Our target is a phage head closure protein from Latilactobacillus, or possibly one domain of it. The site we are looking at combines a run of strands, where hydrophobic side chains sit among aspartates, with short helical stretches and the loops beside them.

Here is the target's sequence: MQKQVRYSPSDFNNVFWFGAFESKVNPNTGVSVSTFSKKEKMHYKAQRKTINQRYALVGTALENTSIIVIRHSKLSDLYQYLKIADKTYKIIDCSIDDSNNYMTYDFLTIKESKGVN

And here is the starting binder, a nanobody of 118 residues: QVQLQESGGGLVQAGGSLRLSCAASAARRRRFTVGWYRQAPGKERAAAAAATYKDYTNAADSVKGRFTISRDNAKNTVYLQMNSLKPEDTAVYYCAAIRNSYGDNAYWGQGTQVTVSS

In silico complex, binder last:
Amino acid sequence: MQKQVRYSPSDFNNVFWFGAFESKVNPNTGVSVSTFSKKEKMHYKAQRKTINQRYALVGTALENTSIIVIRHSKLSDLYQYLKIADKTYKIIDCSIDDSNNYMTYDFLTIKESKGVN
Amino acid sequence: QVQLQESGGGLVQAGGSLRLSCAASAARRRRFTVGWYRQAPGKERAAAAAATYKDYTNAADSVKGRFTISRDNAKNTVYLQMNSLKPEDTAVYYCAAIRNSYGDNAYWGQGTQVTVSS
Repeated sequence: MQKQVRYSPSDFNNVFWFGAFESKVNPNTGVSVSTFSKKEKMHYKAQRKTINQRYALVGTALENTSIIVIRHSKLSDLYQYLKIADKTYKIIDCSIDDSNNYMTYDFLTIKESKGVN
Repeated sequence: QVQLQESGGGLVQAGGSLRLSCAASAARRRRFTVGWYRQAPGKERAAAAAATYKDYTNAADSVKGRFTISRDNAKNTVYLQMNSLKPEDTAVYYCAAIRNSYGDNAYWGQGTQVTVSS
């Protein structure tokens, strides 16, 4: 039982927050401001992969993206944004790696974002 | 296991429009990037447009502004709206579902013929 690729628990020692942008009115100006609201804390492993030819059209659009790995979660379906430290990212793709017979992982492809759009 | 079925092809005059559909059946874990590919007679199959599971889209330069891809994850269906069709768009159009970013698990439809007459 040696050839299975497995992540160890210690591989997931980085933290991010799933969340969403919410519109809040500045009471001093009356102007609506879009602010990121943290919702769910997650642990992740950073991973970088070369984009293959099947992804080529979308791969051109994937310039300046990163891939992170989490244990499989339904939260990956629910959120469009996440925050790592002071930076906010749009989740532009989500895939499942079930090549490991013991655990299923989500791969989140993320791109830095300043807000909704 | 995913089975894909294209529909909406046919004969259309230049300048016309068609909408292709790609319906997926019985898929568990429906997180696929879906692409439309086309193969003209005597040519290799080439990518036309793609949409990620999160609705990030792109299209080949030759069809940008004319073709729009969209998806309805609740219905497991992807659409290709083709406007301002040209004779050079004549091809068999295939949809494909790519299960992950690392590329090895593509599922292909059977294809639908689009013929654009001048």

Numbering runs sequentially along each chain, with no antibody scheme. All structures and binding effects here are computed estimates, and only experiments could confirm them.

At the outset, the binder's CDR1 reaches the target's Asp77 and Ile96, CDR2 lies along target residues 91 to 93, and CDR3 touches the target's Ile67 and Phe107. We compare each design with the parent, meaning the best design up to that point.

We begin with aspartate in place of Gly103, in the binder's CDR3, and predicted binding is about the same. The glycine only grazes the target's Arg54, while the aspartate sits near a like charge, the target's Asp97. The binder shifts, gaining a backbone hydrogen bond to the target's Ser95 and losing a salt bridge to its Asp106. These effects may roughly cancel, and we keep the parent.

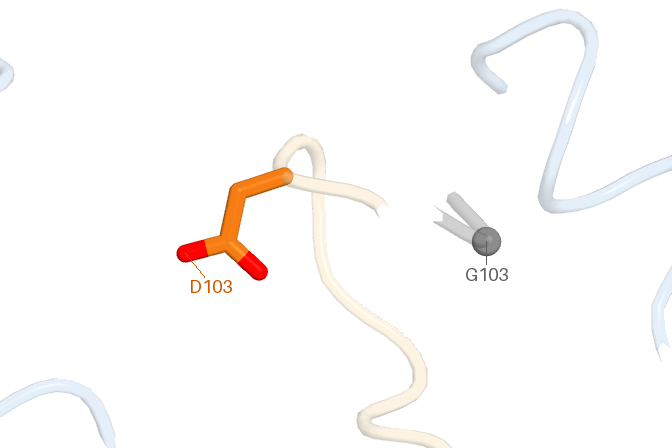
Aspartate in place of Gly103, with the old binder laid onto the new pose; old side chains are gray, new ones orange and target residues blue, though none is close enough to draw here. Here and below, any dashes link polar atoms that lie close in one sampled model; some don't hold up in repeat predictions, and the text doesn't count them.

With phenylalanine in place of Tyr102, also in CDR3, the design is predicted to bind about as tightly as the parent. Both rings rest on the target's Phe107, and the other partner switches from the target's Ile67 to its Ile51. The hydroxyl seems to matter little in this pose. Tyrosine stays.

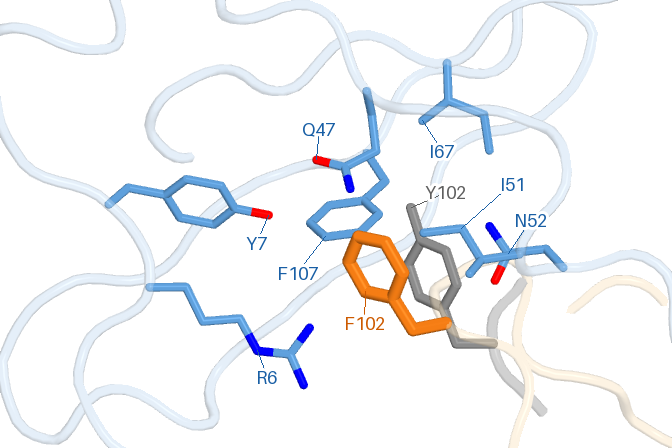
Phenylalanine in place of Tyr102, with target residues including Ile51, Ile67 and Phe107.

Now take isoleucine in place of Lys54, in CDR2, with asparagine in place of Ser101, in CDR3. This design is predicted to bind more weakly. The parent's lysine lies along target residues 91 to 93 and hydrogen bonds to the backbone of the target's Ser76 and Tyr79, which isoleucine's side chain cannot do. The serine makes only glancing contact. That makes losing the lysine the likelier cause, but the changes come together and the model cannot place this binder reliably.

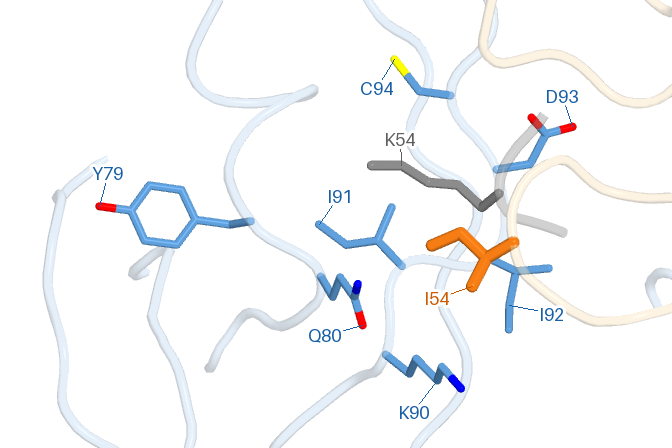
Isoleucine in place of Lys54, with target residues including Tyr79, Ile91, Ile92 and Asp93.

Lysine in place of Thr33, in CDR1, together with valine in place of Lys54, is predicted to bind much more weakly. Again there is no dependable pose. The design gives up the threonine's hydrogen bonds to the target's Tyr55 and Asp93, along with the same reach from position 54. Either change, or both, could be responsible.

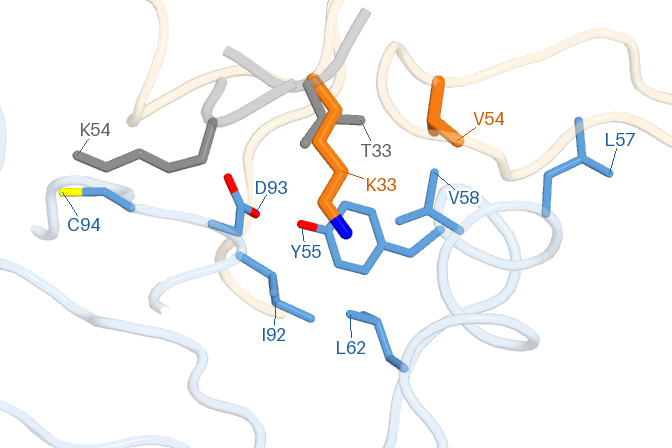
Lysine in place of Thr33 and valine in place of Lys54, laid onto the parent's pose, with target residues including Tyr55, Ile92 and Asp93.

Next comes arginine in place of Tyr56, in CDR2, which is predicted to bind more weakly. The tyrosine sits against the target's Ala61 and Ile92 and hydrogen bonds to the backbone of Ala61. We have no trustworthy pose for arginine, but a flexible cation plausibly covers that surface less well than a ring, especially with the target's Lys111 nearby.

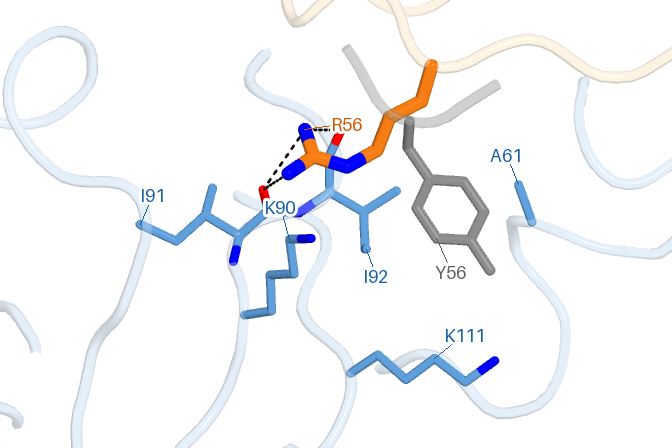
Arginine in place of Tyr56, with target residues including Ala61, Ile92 and Lys111.

What about isoleucine in place of Thr33? This design is predicted to bind more tightly. The threonine's hydrogen bonds to the target's Tyr55 and Asp93 give way to packing against its Val58 and Asp93. The binder resettles, bringing its Arg28 onto the target's Asp98 and its Tyr102 onto the target's Val5, although binder Arg31 loses one salt bridge. Nonpolar bulk appears to be worth more here than those hydrogen bonds. This becomes the parent.

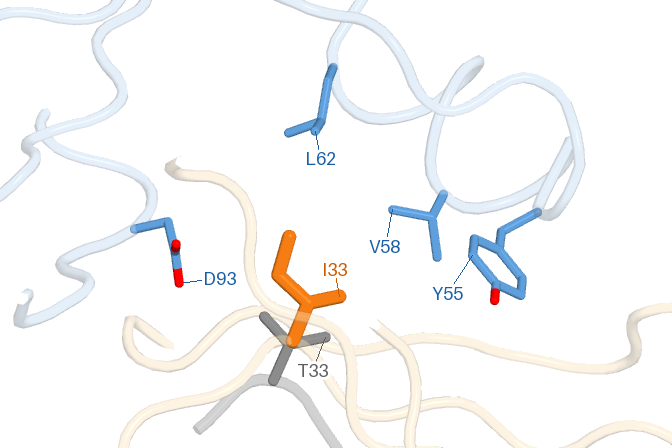
Isoleucine in place of Thr33, with the target's Tyr55, Val58, Leu62 and Asp93.

At the same position, glutamine in place of Ile33 is predicted to bind far more weakly. No reliable pose emerges, so we can only infer why. A flexible, polar amide is probably a poor substitute for branched hydrocarbon against the target's Val58, even with Asp93 close by. We keep isoleucine.

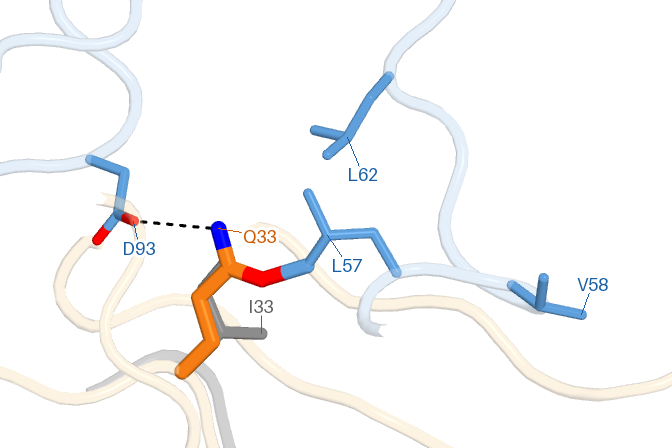
Glutamine in place of Ile33, with the target's Leu57, Val58, Leu62 and Asp93.

Methionine in place of Val34, in CDR1, with leucine in place of Asp104, in CDR3, gives a design predicted to bind more tightly. Neither residue at 34 makes lasting contact with the target. At 104, a salt bridge to the target's Arg54 is exchanged for packing on its Tyr55 and Leu62, and the binder's Ile33 now reaches Leu62 too. A small hydrophobic cluster could explain the gain, though methionine may help indirectly. Both changes go into the new parent.

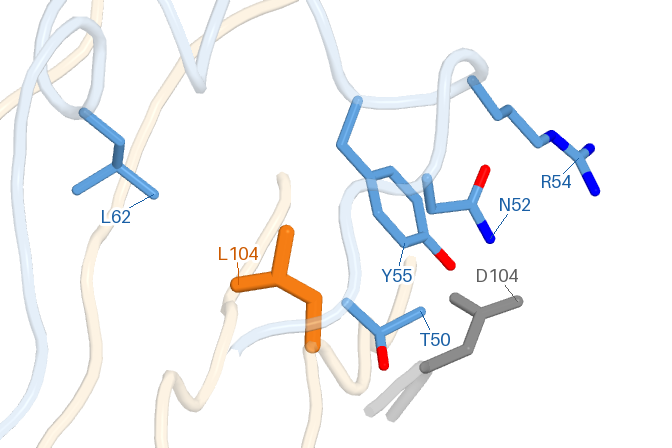
Leucine in place of Asp104, with target residues including Arg54, Tyr55 and Leu62.

We turn to arginine in place of Lys54 and proline in place of Tyr102, a pair predicted to bind more weakly. Arginine reproduces the lysine's contacts. The tyrosine, though, has by now settled among the target's Val5, Tyr7, Asp97 and Phe107, with a hydrogen bond to Asp97. Proline touches the target's Gln47 but loses Tyr7 and Asp97, and the pose moves. The contacts point toward the missing ring, without clearing the arginine.

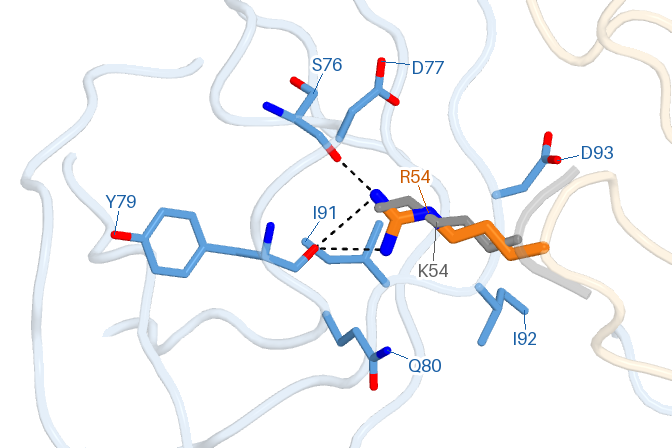
Arginine in place of Lys54, with target residues including Ser76, Tyr79 and Ile92.

For serine in place of Arg29, in CDR1, with leucine in place of Ile98, in CDR3, the prediction is weaker binding. The arginine only brushes the target's Asp98, and serine has no lasting partner. The isoleucine rests on the target's Val58, a contact leucine fails to hold. As the binder shifts, its Arg99 also loses a hydrogen bond to the backbone of the target's Ile96. This pair alone cannot tell us which change matters.

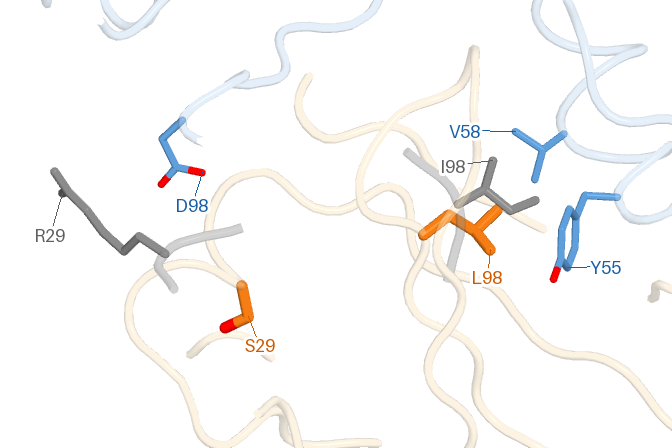
Serine in place of Arg29 and leucine in place of Ile98, with the target's Tyr55, Val58 and Asp98.

Put glycine in place of Ser101 and proline in place of Tyr102, and the design is predicted to bind more weakly. The serine's packing on the target's Phe107 disappears, and the backbone hydrogen bond from that position moves from the target's Gln47 to its Gln53. Proline again misses the target's Tyr7 and Asp97. Both designs with this proline fall behind, which suggests a cost, although it never appears alone.

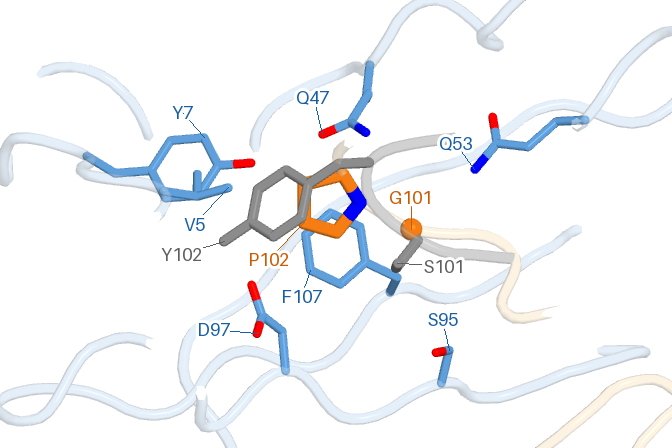
Glycine in place of Ser101 and proline in place of Tyr102, with target residues including Tyr7, Gln47, Gln53, Asp97 and Phe107.

Here is leucine in place of Ile98 by itself, and it is predicted to bind more weakly. Contact with the target's Val58 goes, the pose shifts, and the binder's Arg99, Ser101 and Tyr102 each lose an interaction. The two side chains are isomers, so shape is the likely issue: branching close to the backbone may help seat CDR3. This change could also account for the earlier result with Ser29.

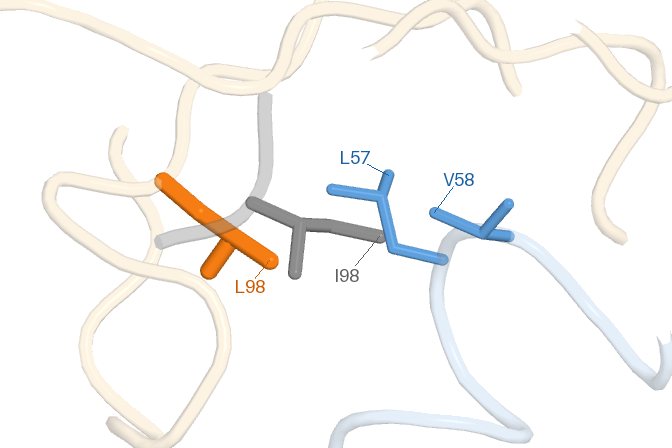
Leucine in place of Ile98, with the target's Leu57 and Val58.

Proline in place of Arg28, in CDR1, combined with leucine in place of Ile98, is predicted to bind much more weakly. The arginine lies against the target's Asp98 and Ser99 and hydrogen bonds to the backbone of Asp98; proline keeps none of this. In the shifted pose, leucine finds the target's Leu57, while binder Ile33 loses both its partners. The drop exceeds that for leucine alone, so proline probably adds a penalty.

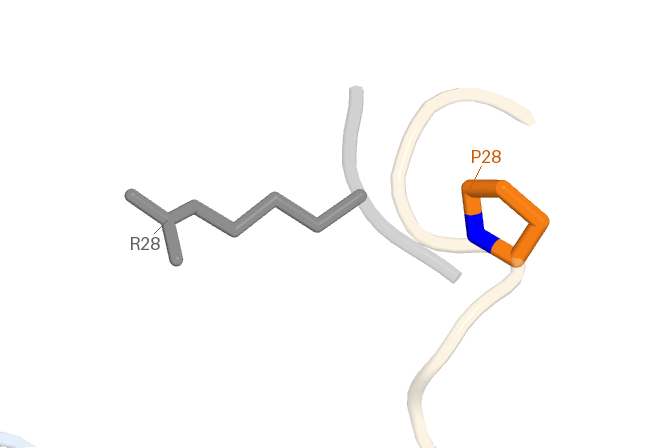
Proline in place of Arg28, with the old binder laid onto the new pose and no target residue near enough to draw.

With glutamate in place of Arg28 and valine in place of Ile33, we get a design predicted to bind more weakly. Glutamate makes no stable contact, perhaps repelled by the target's Asp98. The binder moves, and the shorter valine meets the target's Arg54 and Tyr55 instead of its Leu62 and Asp93. Both changes remove contacts, and we cannot divide the loss between them.

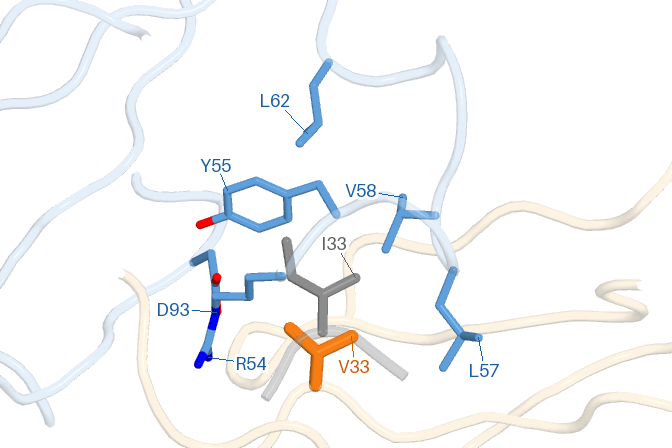
Valine in place of Ile33, with target residues including Arg54, Tyr55, Leu62 and Asp93.

Now consider serine in place of Arg29, with isoleucine in place of Asn100 in CDR3. This design is predicted to bind more tightly. Position 29 hardly touches the target either way. The asparagine hydrogen bonds to the target's Thr109, whereas isoleucine leans on its Ile67 and makes a backbone hydrogen bond to its Ser95. Covering that hydrophobic strand residue seems the likelier source of the gain, but neither change is tested alone. We carry both forward.

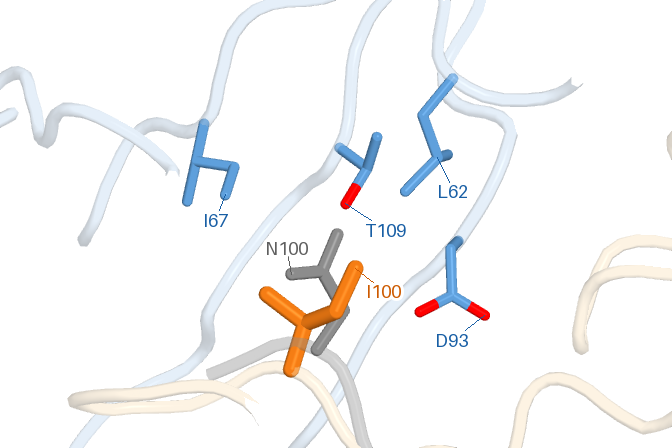
Isoleucine in place of Asn100, with the target's Leu62, Ile67, Asp93 and Thr109.

Phenylalanine in place of Arg31, in CDR1, with proline in place of Ile98, is predicted to bind far more weakly. The arginine's salt bridge to the target's Asp77 and its packing on Ile96 both vanish, and proline moves from the target's Val58 to its Tyr55. The binder's Phe32 picks up contacts as Ile33 loses them. Adding hydrophobic bulk evidently does not make up for this rearrangement.

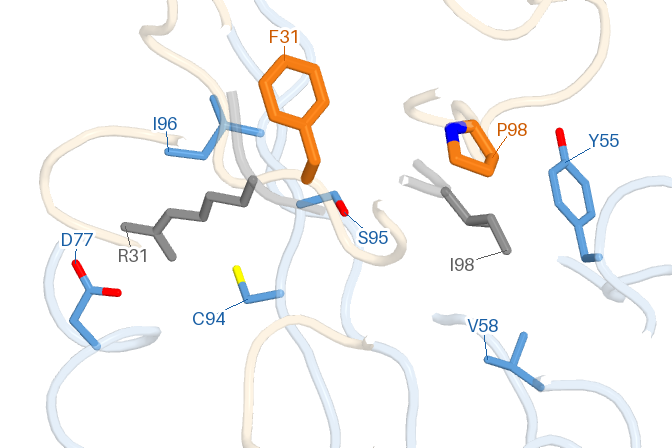
Phenylalanine in place of Arg31 and proline in place of Ile98, with target residues including Tyr55, Val58, Asp77 and Ile96.

Then we have lysine in place of Arg31, which is predicted to bind more weakly. The salt bridge to the target's Asp77 survives, and binder Arg28 even gains one to the target's Asp98. What goes is the packing on the target's Ile96. So charge alone seems insufficient, and arginine's broad, flat end may serve both partners at once.

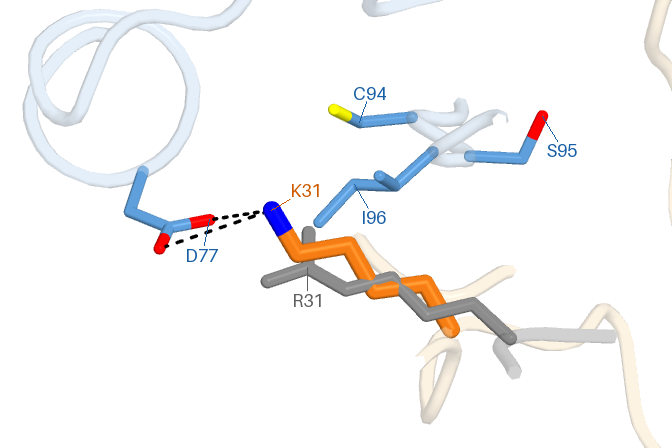
Lysine in place of Arg31, with the target's Asp77, Cys94, Ser95 and Ile96.

Serine in place of Ile33, with glycine in place of Thr52 in CDR2, yields a design predicted to bind more weakly. Serine still touches the target's Leu62 but loses its Asp93. Glycine gives up the threonine's hydrogen bond to the backbone of the target's Ile92, and most of its packing. New contacts form nearby, yet they apparently cannot compensate for shrinking two side chains over this strand.

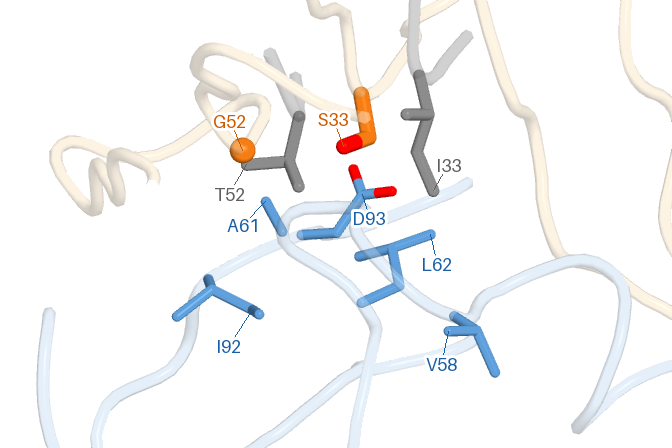
Serine in place of Ile33 and glycine in place of Thr52, with target residues including Leu62, Ile92 and Asp93.

With phenylalanine in place of Arg99, in CDR3, the design is predicted to bind much more weakly. Arginine hydrogen bonds to the backbone of the target's Ile96, close to the acidic Asp97. The ring offers neither a donor nor a charge, and merely grazes the target's Gln53. Binder Tyr37 and Lys54 each lose a contact too, so the arginine may help position the wider interface.

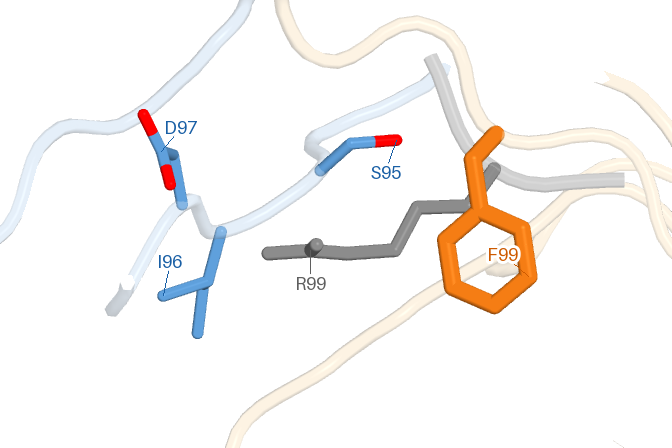
Phenylalanine in place of Arg99, with the target's Ser95, Ile96 and Asp97.

That leaves the design that introduced Ile100 as the best overall. It differs from the start at Ser29, Ile33, Met34, Ile100 and Leu104, and is predicted to bind far more tightly, with a moderately confident modelled interface.

Here is its sequence: QVQLQESGGGLVQAGGSLRLSCAASAARSRRFIMGWYRQAPGKERAAAAAATYKDYTNAADSVKGRFTISRDNAKNTVYLQMNSLKPEDTAVYYCAAIRISYGLNAYWGQGTQVTVSS

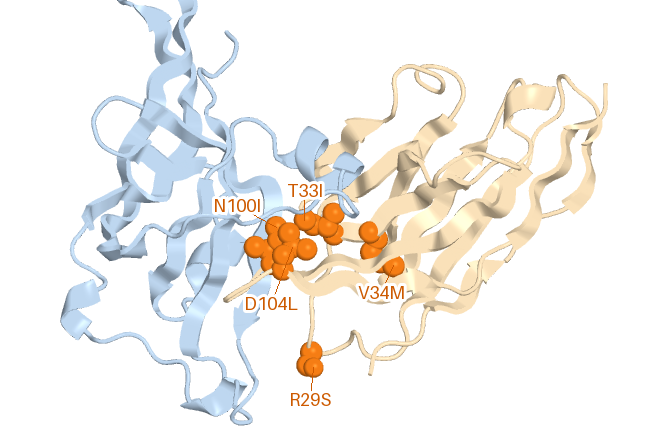
The whole final complex, with the target pale blue, the binder pale orange and the side chains that differ from the start as orange spheres.

So what does this target want from a binder? The predictions favor branched hydrophobic side chains over its helical patch and the adjoining strand: binder Ile33 and Ile98 against the target's Leu62 and Val58, Leu104 on its Tyr55, and Ile100 on its Ile67. The evidence is most direct at 33 and 98, since the other two arrive in pairs. They also favor aromatic rings at binder position 56, over the target's Ile92, and at 102, over its Phe107.

Around that packing, the predictions favor long, basic side chains that reach acidic residues or exposed backbone. Binder Arg31 serves the target's Asp77 and Ile96, and Arg99 bonds to the backbone of Ile96. With less direct support, binder Lys54 reaches the backbone of the target's Ser76 and Tyr79, Arg28 meets its Asp98, and the smaller Thr52 holds the backbone of its Ile92.

The predictions argue against glutamine at binder position 33 and arginine at 56, against exchanging those basic residues for nonpolar ones, and, more tentatively, against prolines in the contacting loops. Even leucine for Ile98 or lysine for Arg31 is predicted to weaken binding, so the shape of each side chain appears to count alongside its chemistry.